Substitutions in a minibinder against ClpB

The target was the Clp R domain of the chaperone protein ClpB from Meiothermus ruber.

Target sequence: LERYTEQARQAIAQSQVLARESAHSKIDLPHLAAVMLRDAAGLPAKIVQKAGQNPQNIYQAAQSELGRLPKVSGTEGGQYLSSRLASALGRAEKLADELKDRFVALDTLLLALAETGYGGLQASAVRQALQEIRGGRTVNSEHAE

Starting binder sequence: MIDIYAAGAAFHEERGEDFSIEAMARFRRVAIEMFGENFSYDLTPEEVEKLNKRYREELKRLAQ

In silico complex, binder last:
């Protein structure tokens, strides 16, 4: 995860912690969505609001899905990425390249999630909101956010 | 076309192995070695087969 900003790495690490604490075998899209959107004052929530959507609704959808996931016994929770989440991370890295960012930022990670359609997120609106908040700046440091 | 990290996940699942965050990073490193730093994240089935073969060799080397 050297390519990710500290905040993006923290979101991914907290998703793994959430999966482990919940006894879910895989780290999946609802884990990342819940982690990124649980803070209504956080940047991901602000981007979703600027995109014209309600971040709390998406967070609740993630919490509902988390409640329905099967639980595993033992200590093997949160050991691997789901295929959906792995693809979203790859997409986030491509998006960072397109934005000419040196690091994958938290807002780019949210955009990648939106491109999966998770929780009804509207990717084009999220992209526009991201660009408006950035004002054309690029992410050139792992601590830039 | 096949997403590179979906290919990595499939590789590990087929072998009964976890596709951890560390494994994802290792898979990416091999992709850079084969295709360059500007590699495509969307691969043909042939490119996936070549990447998987090279990744297998890397896992053997790391096990030594």

All structures and binding changes described here came from computer evaluation of predicted interfaces, and none was measured.

1. The binder substitution D18G was predicted to boost binding greatly over the starting design, and the variant became the baseline. D18, a loop residue, had rested against Y80 of the target, whereas glycine only grazed that ring. Reduced contact does not by itself explain a gain. Glycine may have let the loop adopt a more favorable backbone conformation, or removed the cost of partly shielding a carboxylate from water.

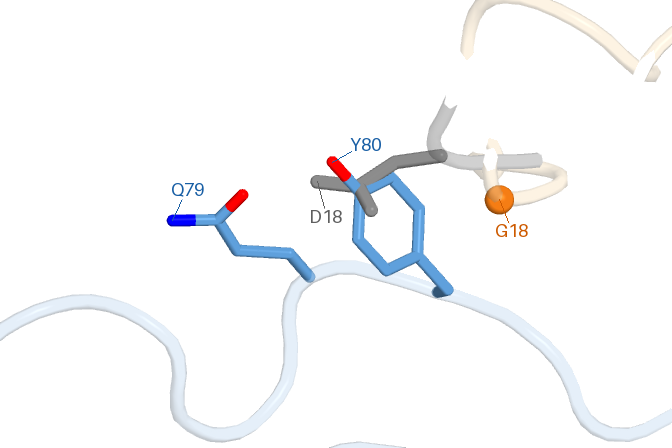
D18G beside target Q79 and Y80, with the old side chain in gray, the new residue in orange and the target's residues in blue. Here and below, any dashes link polar atoms that lie close in one sampled model; the text goes by what most predictions agree on, which may be fewer bonds.

2. With A6T and I21E together, predicted affinity decreased sharply, and the baseline was kept. In the binder, A6 on helix 1 had only brushed target S87, while I21 on helix 2 had packed against target L1 and L81. The variant could not be placed reliably on the target. A charge pressed against leucines was the likelier problem, although the two substitutions were not tested separately.

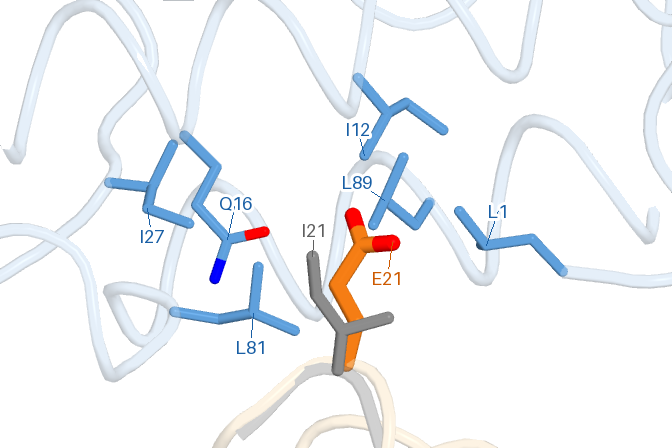
I21E laid onto the earlier design's pose, among target L1, I12, Q16, I27, L81 and L89.

3. The D3N variant was predicted to bind more tightly and became the baseline. In the binder's N-terminal loop, D3 had lain against target S87. Asparagine preserved that contact and added a hydrogen bond to the serine's backbone. An amide is about the size of a carboxylate but is neutral and can donate hydrogen bonds, which probably suited this spot on the target helix.

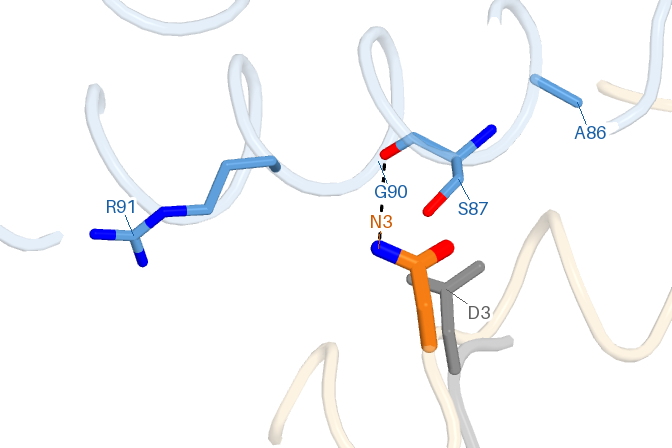
D3N with target A86, S87, G90 and R91.

4. S20T left predicted affinity essentially unchanged and was not carried forward. Serine and threonine at this binder loop position both sat against target Y80. Threonine retains the hydroxyl and adds a methyl group, which apparently found room but offered nothing useful.

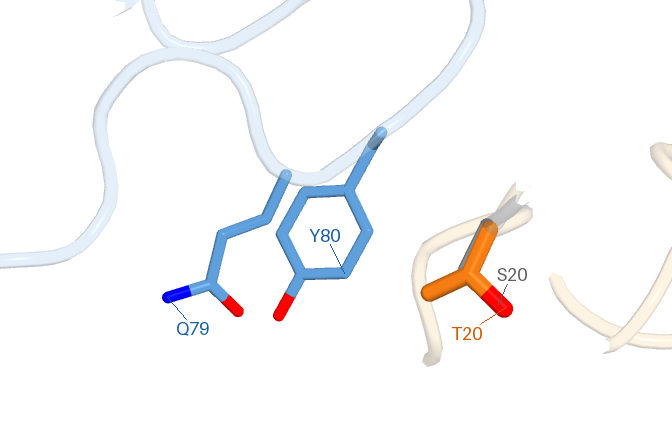
S20T next to target Q79 and Y80.

5. The pair A6G and I21K was predicted to be severely damaging, so the baseline stood. No dependable binding arrangement emerged to replace the one in which binder I21 met target L1 and L81 and binder A6 skimmed target S87. Together with step 2, this suggested that the leucine patch accepted neither sign of charge. Both steps also altered position 6, however, and glycine could have destabilized helix 1.

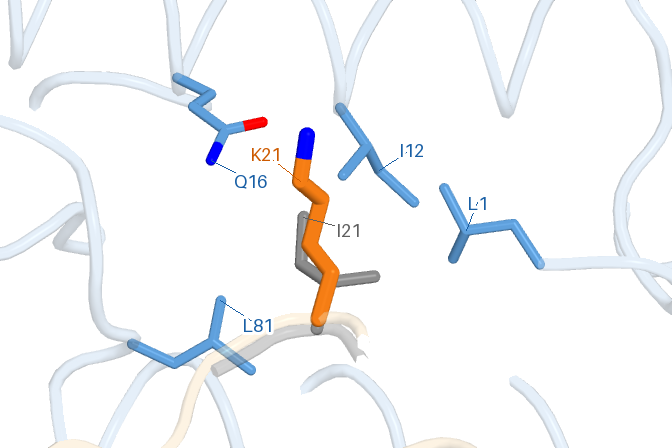
I21K superimposed on the earlier design's pose, with target L1, I12, Q16 and L81.

6. Combining F19Y with I21Y gave a variant predicted to bind far more weakly, and it was set aside. Binder F19, in a loop, had formed a backbone-to-backbone hydrogen bond with target L81 while contacting L81 and A86, and binder I21 had covered target L1 and L81. The position of the new variant on the target was uncertain. A buried hydroxyl at 19, excess bulk at 21, or both could have been responsible.

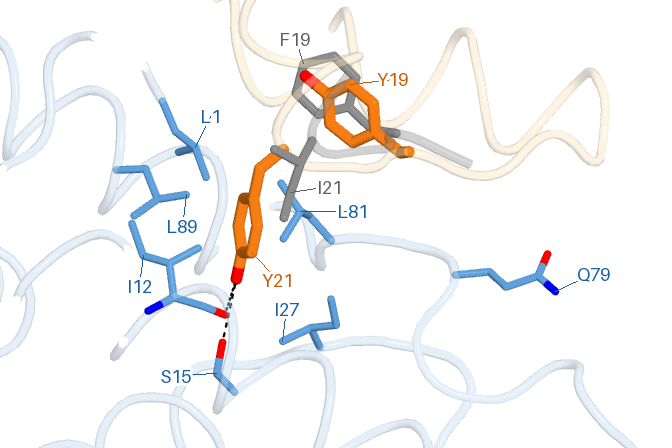
I21Y and F19Y amid target L1, I12, S15, I27, Q79, L81 and L89.

7. F19V alone was predicted to diminish binding greatly, and phenylalanine stayed. The baseline's contacts with target L81 and A86 gave way to a complex too uncertain to interpret. Valine is hydrophobic but short and branched near the backbone, so it probably could not fill the space of the ring. Nonpolar character alone seemed insufficient here.

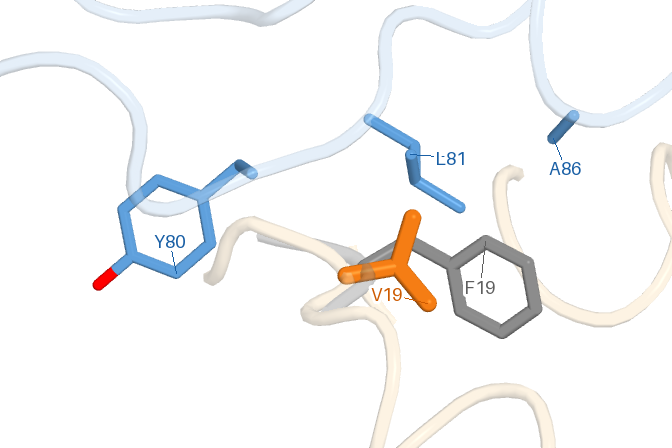
F19V near target Y80, L81 and A86.

8. The modelled interface deteriorated with D42N, which was not retained. D42, in a binder loop, had lain against target K94 and formed a salt bridge with it, whereas asparagine made no lasting contact with the target. Because the side chains are similar in size, the lost charge was the likely cause. The same exchange had been favorable in step 3, where the partner was a serine.

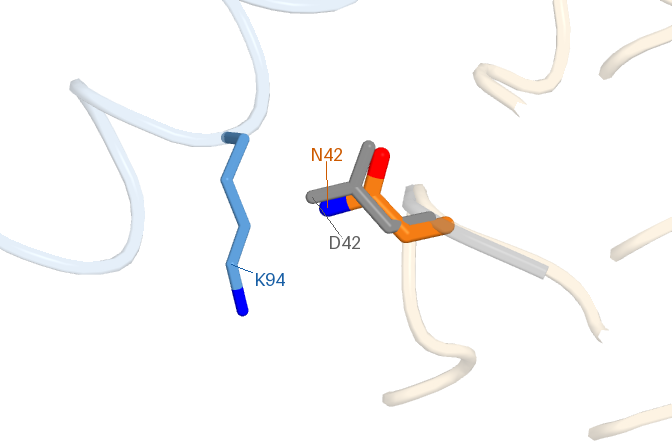
D42N and target K94.

9. R28Y caused a large decrease in predicted affinity, leaving the baseline in place. On binder helix 2, R28 had formed a salt bridge with target E93, despite lying near the positive charge of target R3. With tyrosine, no well-defined complex was predicted. Any relief of repulsion was apparently outweighed by losing the salt bridge or by having to accommodate a rigid ring.

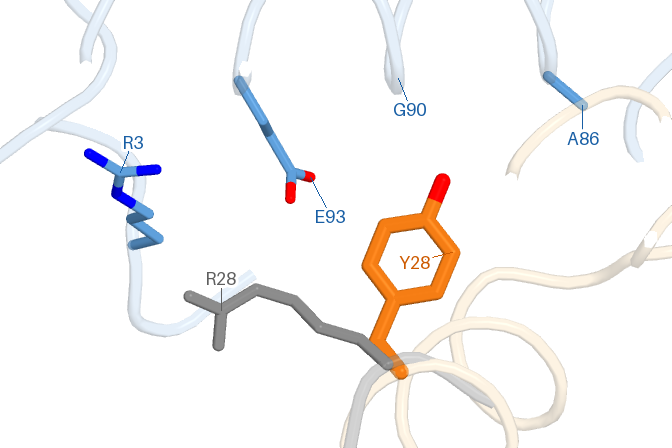
R28Y overlaid on the earlier design's pose, with target R3, A86, G90 and E93.

10. The Y41R variant was predicted to bind more weakly and was dropped. From a binder loop, Y41 had hydrogen-bonded to target R3 and E93 and leaned on target E93 and K94. Arginine held no consistent contact, perhaps because target R3 and K94 repelled it. Binder S40 gained packing against target E93 and a hydrogen bond to target D97, but these evidently did not compensate.

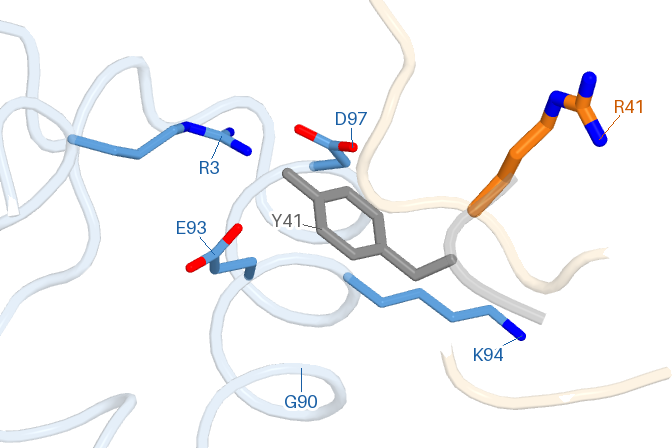
Y41R among target R3, G90, E93, K94 and D97.

11. Together, A9Q and D42Y were predicted to diminish binding, and neither was kept. A9 on binder helix 1 had scarcely reached target S83 and A86, and glutamine made fuller contact with S83. Tyrosine at binder position 42 still lay against target K94 but could not form the salt bridge. That loss was a plausible cause, consistent with step 8, although the separate effect of A9Q remained unknown.

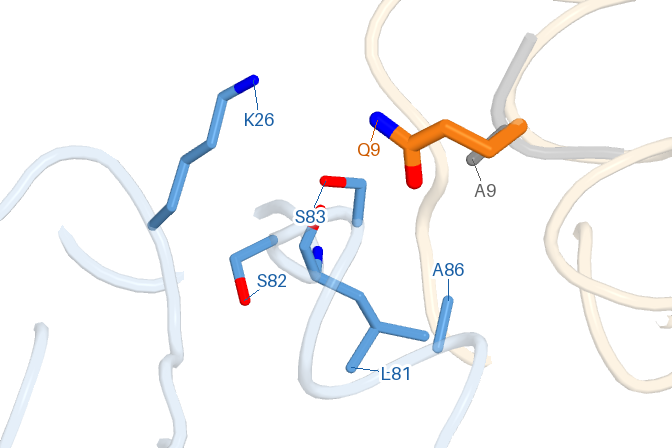
A9Q with target K26, L81, S82, S83 and A86.

12. Predicted affinity decreased steeply with F19M, so the baseline did not change. Methionine preserved the backbone hydrogen bond to target L81 but lost the packing against target L81 and A86. Elsewhere, binder E13 gained a salt bridge with target K26, and binder D42 lost its packing against target K94. Alongside step 7, this suggested that the shape of the phenyl ring mattered, and that the backbone bond was not enough without it.

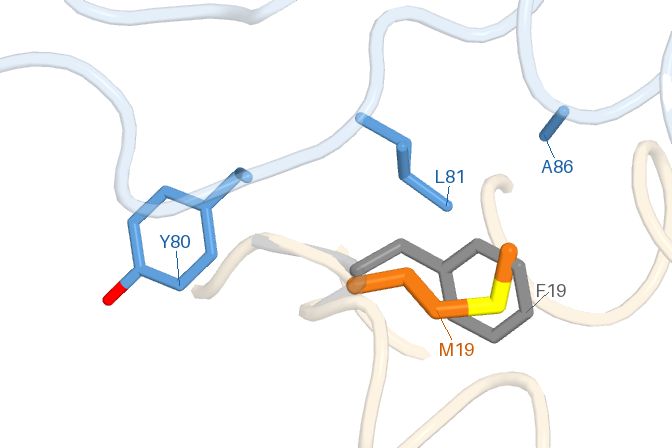
F19M beside target Y80, L81 and A86.

13. Together, A9V and F27Y were predicted to be advantageous, and both entered the baseline. On binder helix 1, valine settled against target S83, where alanine had only grazed S83 and A86. Position 27 on binder helix 2 had no persistent target contact as either phenylalanine or tyrosine. The added packing was a possible explanation, but tyrosine might have acted through the binder's own fold, so neither substitution could be credited alone.

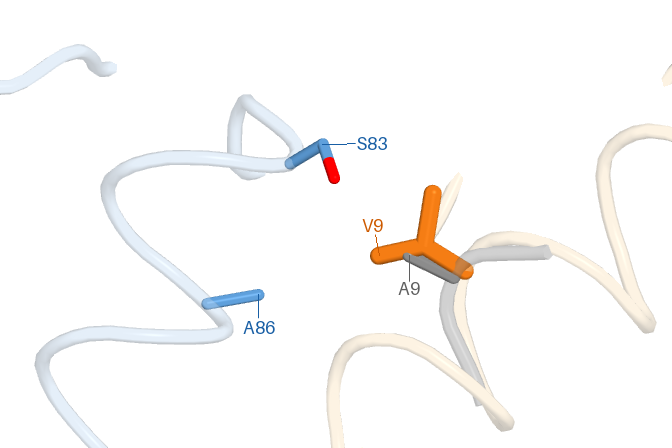
A9V facing target S83 and A86.

14. A6L was predicted to be tolerated, with no clear gain, and was not adopted. Alanine on binder helix 1 had just reached target S87, whereas leucine packed against both S83 and S87. Binder N3 gained a hydrogen bond to target S87, but binder V9 lost its packing on target S83. Positions 6 and 9 lie about a helical turn apart and may have competed for the same surface.

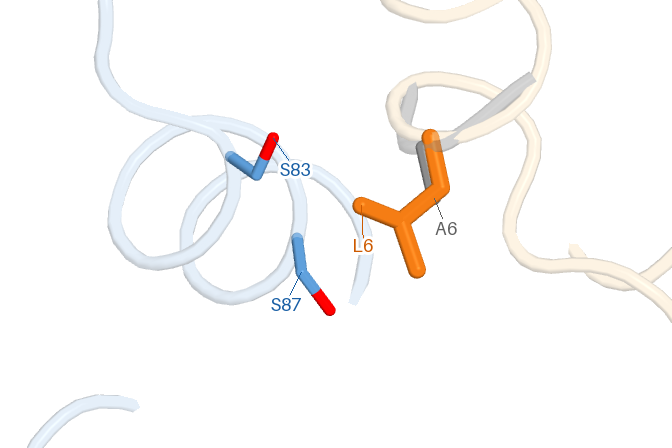
A6L alongside target S83 and S87.

15. S20T, tried on the updated baseline, again made no appreciable difference to predicted binding, and serine remained. Either loop residue rested on target Y80, and a new contact between binder Y41 and target G90 brought no evident benefit. The agreement with step 4 suggested that the extra methyl group mattered little in either background.

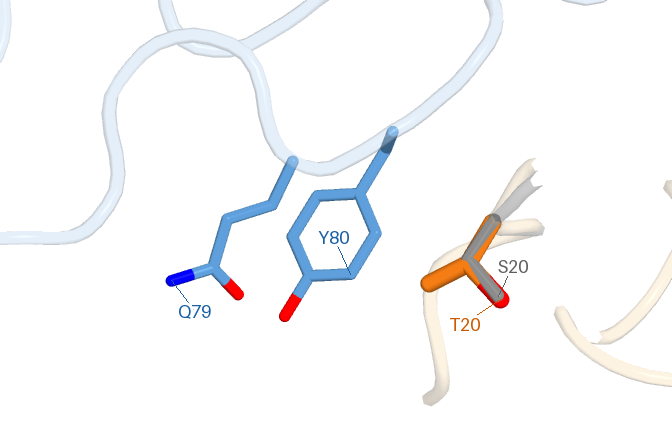
S20T shown with target Q79 and Y80.

16. Predicted affinity held roughly steady with E13G, which was not carried forward. E13 on binder helix 1 had made only glancing contact with target K26, and glycine had no stable target contact. Opposite charges that meet loosely in water often contribute little, which may explain why this glutamate was dispensable.

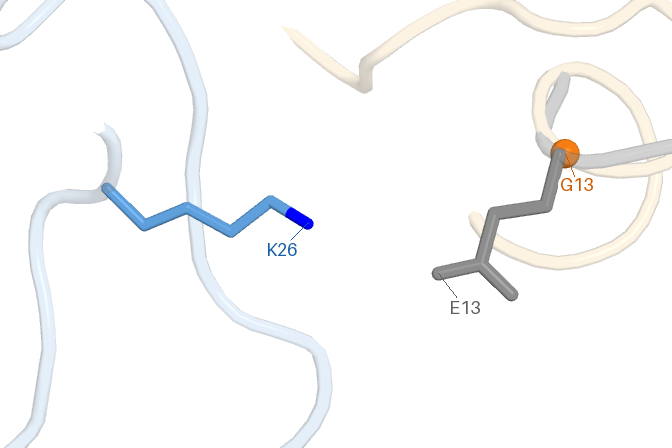
E13G near target K26.

17. S40R was predicted to be about neutral, and the baseline was retained. Serine in this binder loop had lightly touched target K94, while arginine found no regular partner and may have pointed into solvent. Binder Y41 picked up a contact with target G90, again without a clear effect.

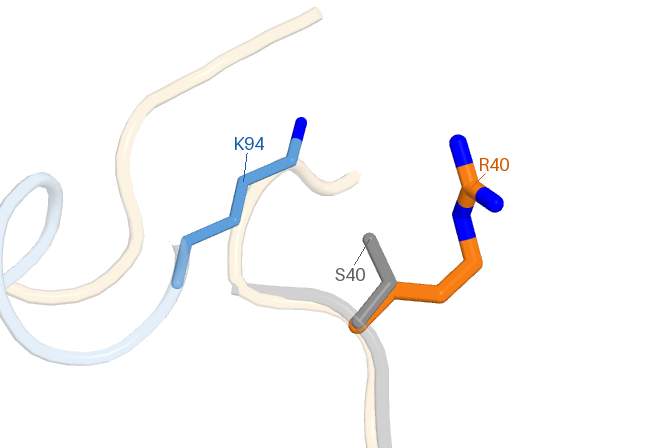
S40R beside target K94.

The best design overall was the baseline from step 13, which carried D3N, A9V, D18G and F27Y. It was predicted to bind far more tightly than the starting design, and its interface was modelled with confidence.

Final binder sequence: MINIYAAGVAFHEERGEGFSIEAMARYRRVAIEMFGENFSYDLTPEEVEKLNKRYREELKRLAQ

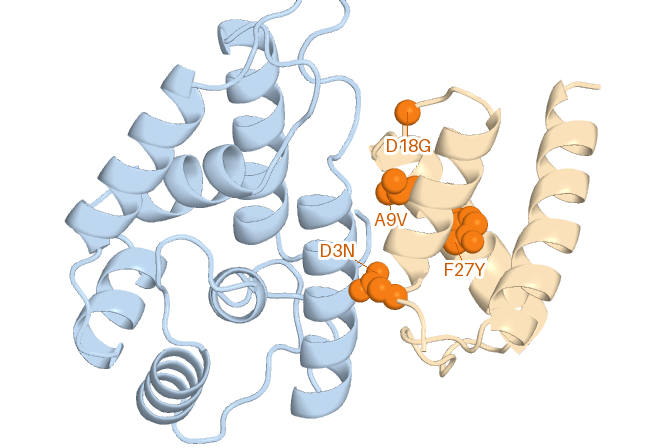
The whole final complex, with the target in pale blue, the binder in pale orange and the side chains that differ from the start as orange spheres.

For this target, the predictions favored hydrophobic coverage of its L1, L81, A86 and L89. Binder position 19 was best served by phenylalanine, combining ring packing with a backbone hydrogen bond to target L81. Isoleucine appeared to suit position 21, although its replacements always came with another substitution. Binder Y5 and M24 also covered this surface but were never varied.

Around target R3, E93 and K94, the predictions favored specific polar partners on the binder: arginine at 28 and aspartate at 42 for salt bridges, and tyrosine at 41 for packing and hydrogen bonds. They also favored glycine at 18, asparagine at 3, and valine at 9 together with tyrosine at 27. The single substitutions tried at binder positions 6, 13, 20 and 40 made little difference. The changes to avoid, on these predictions, were exchanging the F19 ring for an aliphatic chain, replacing R28 or Y41, removing the charge of D42 and, less certainly, putting a charged or bulky residue at position 21.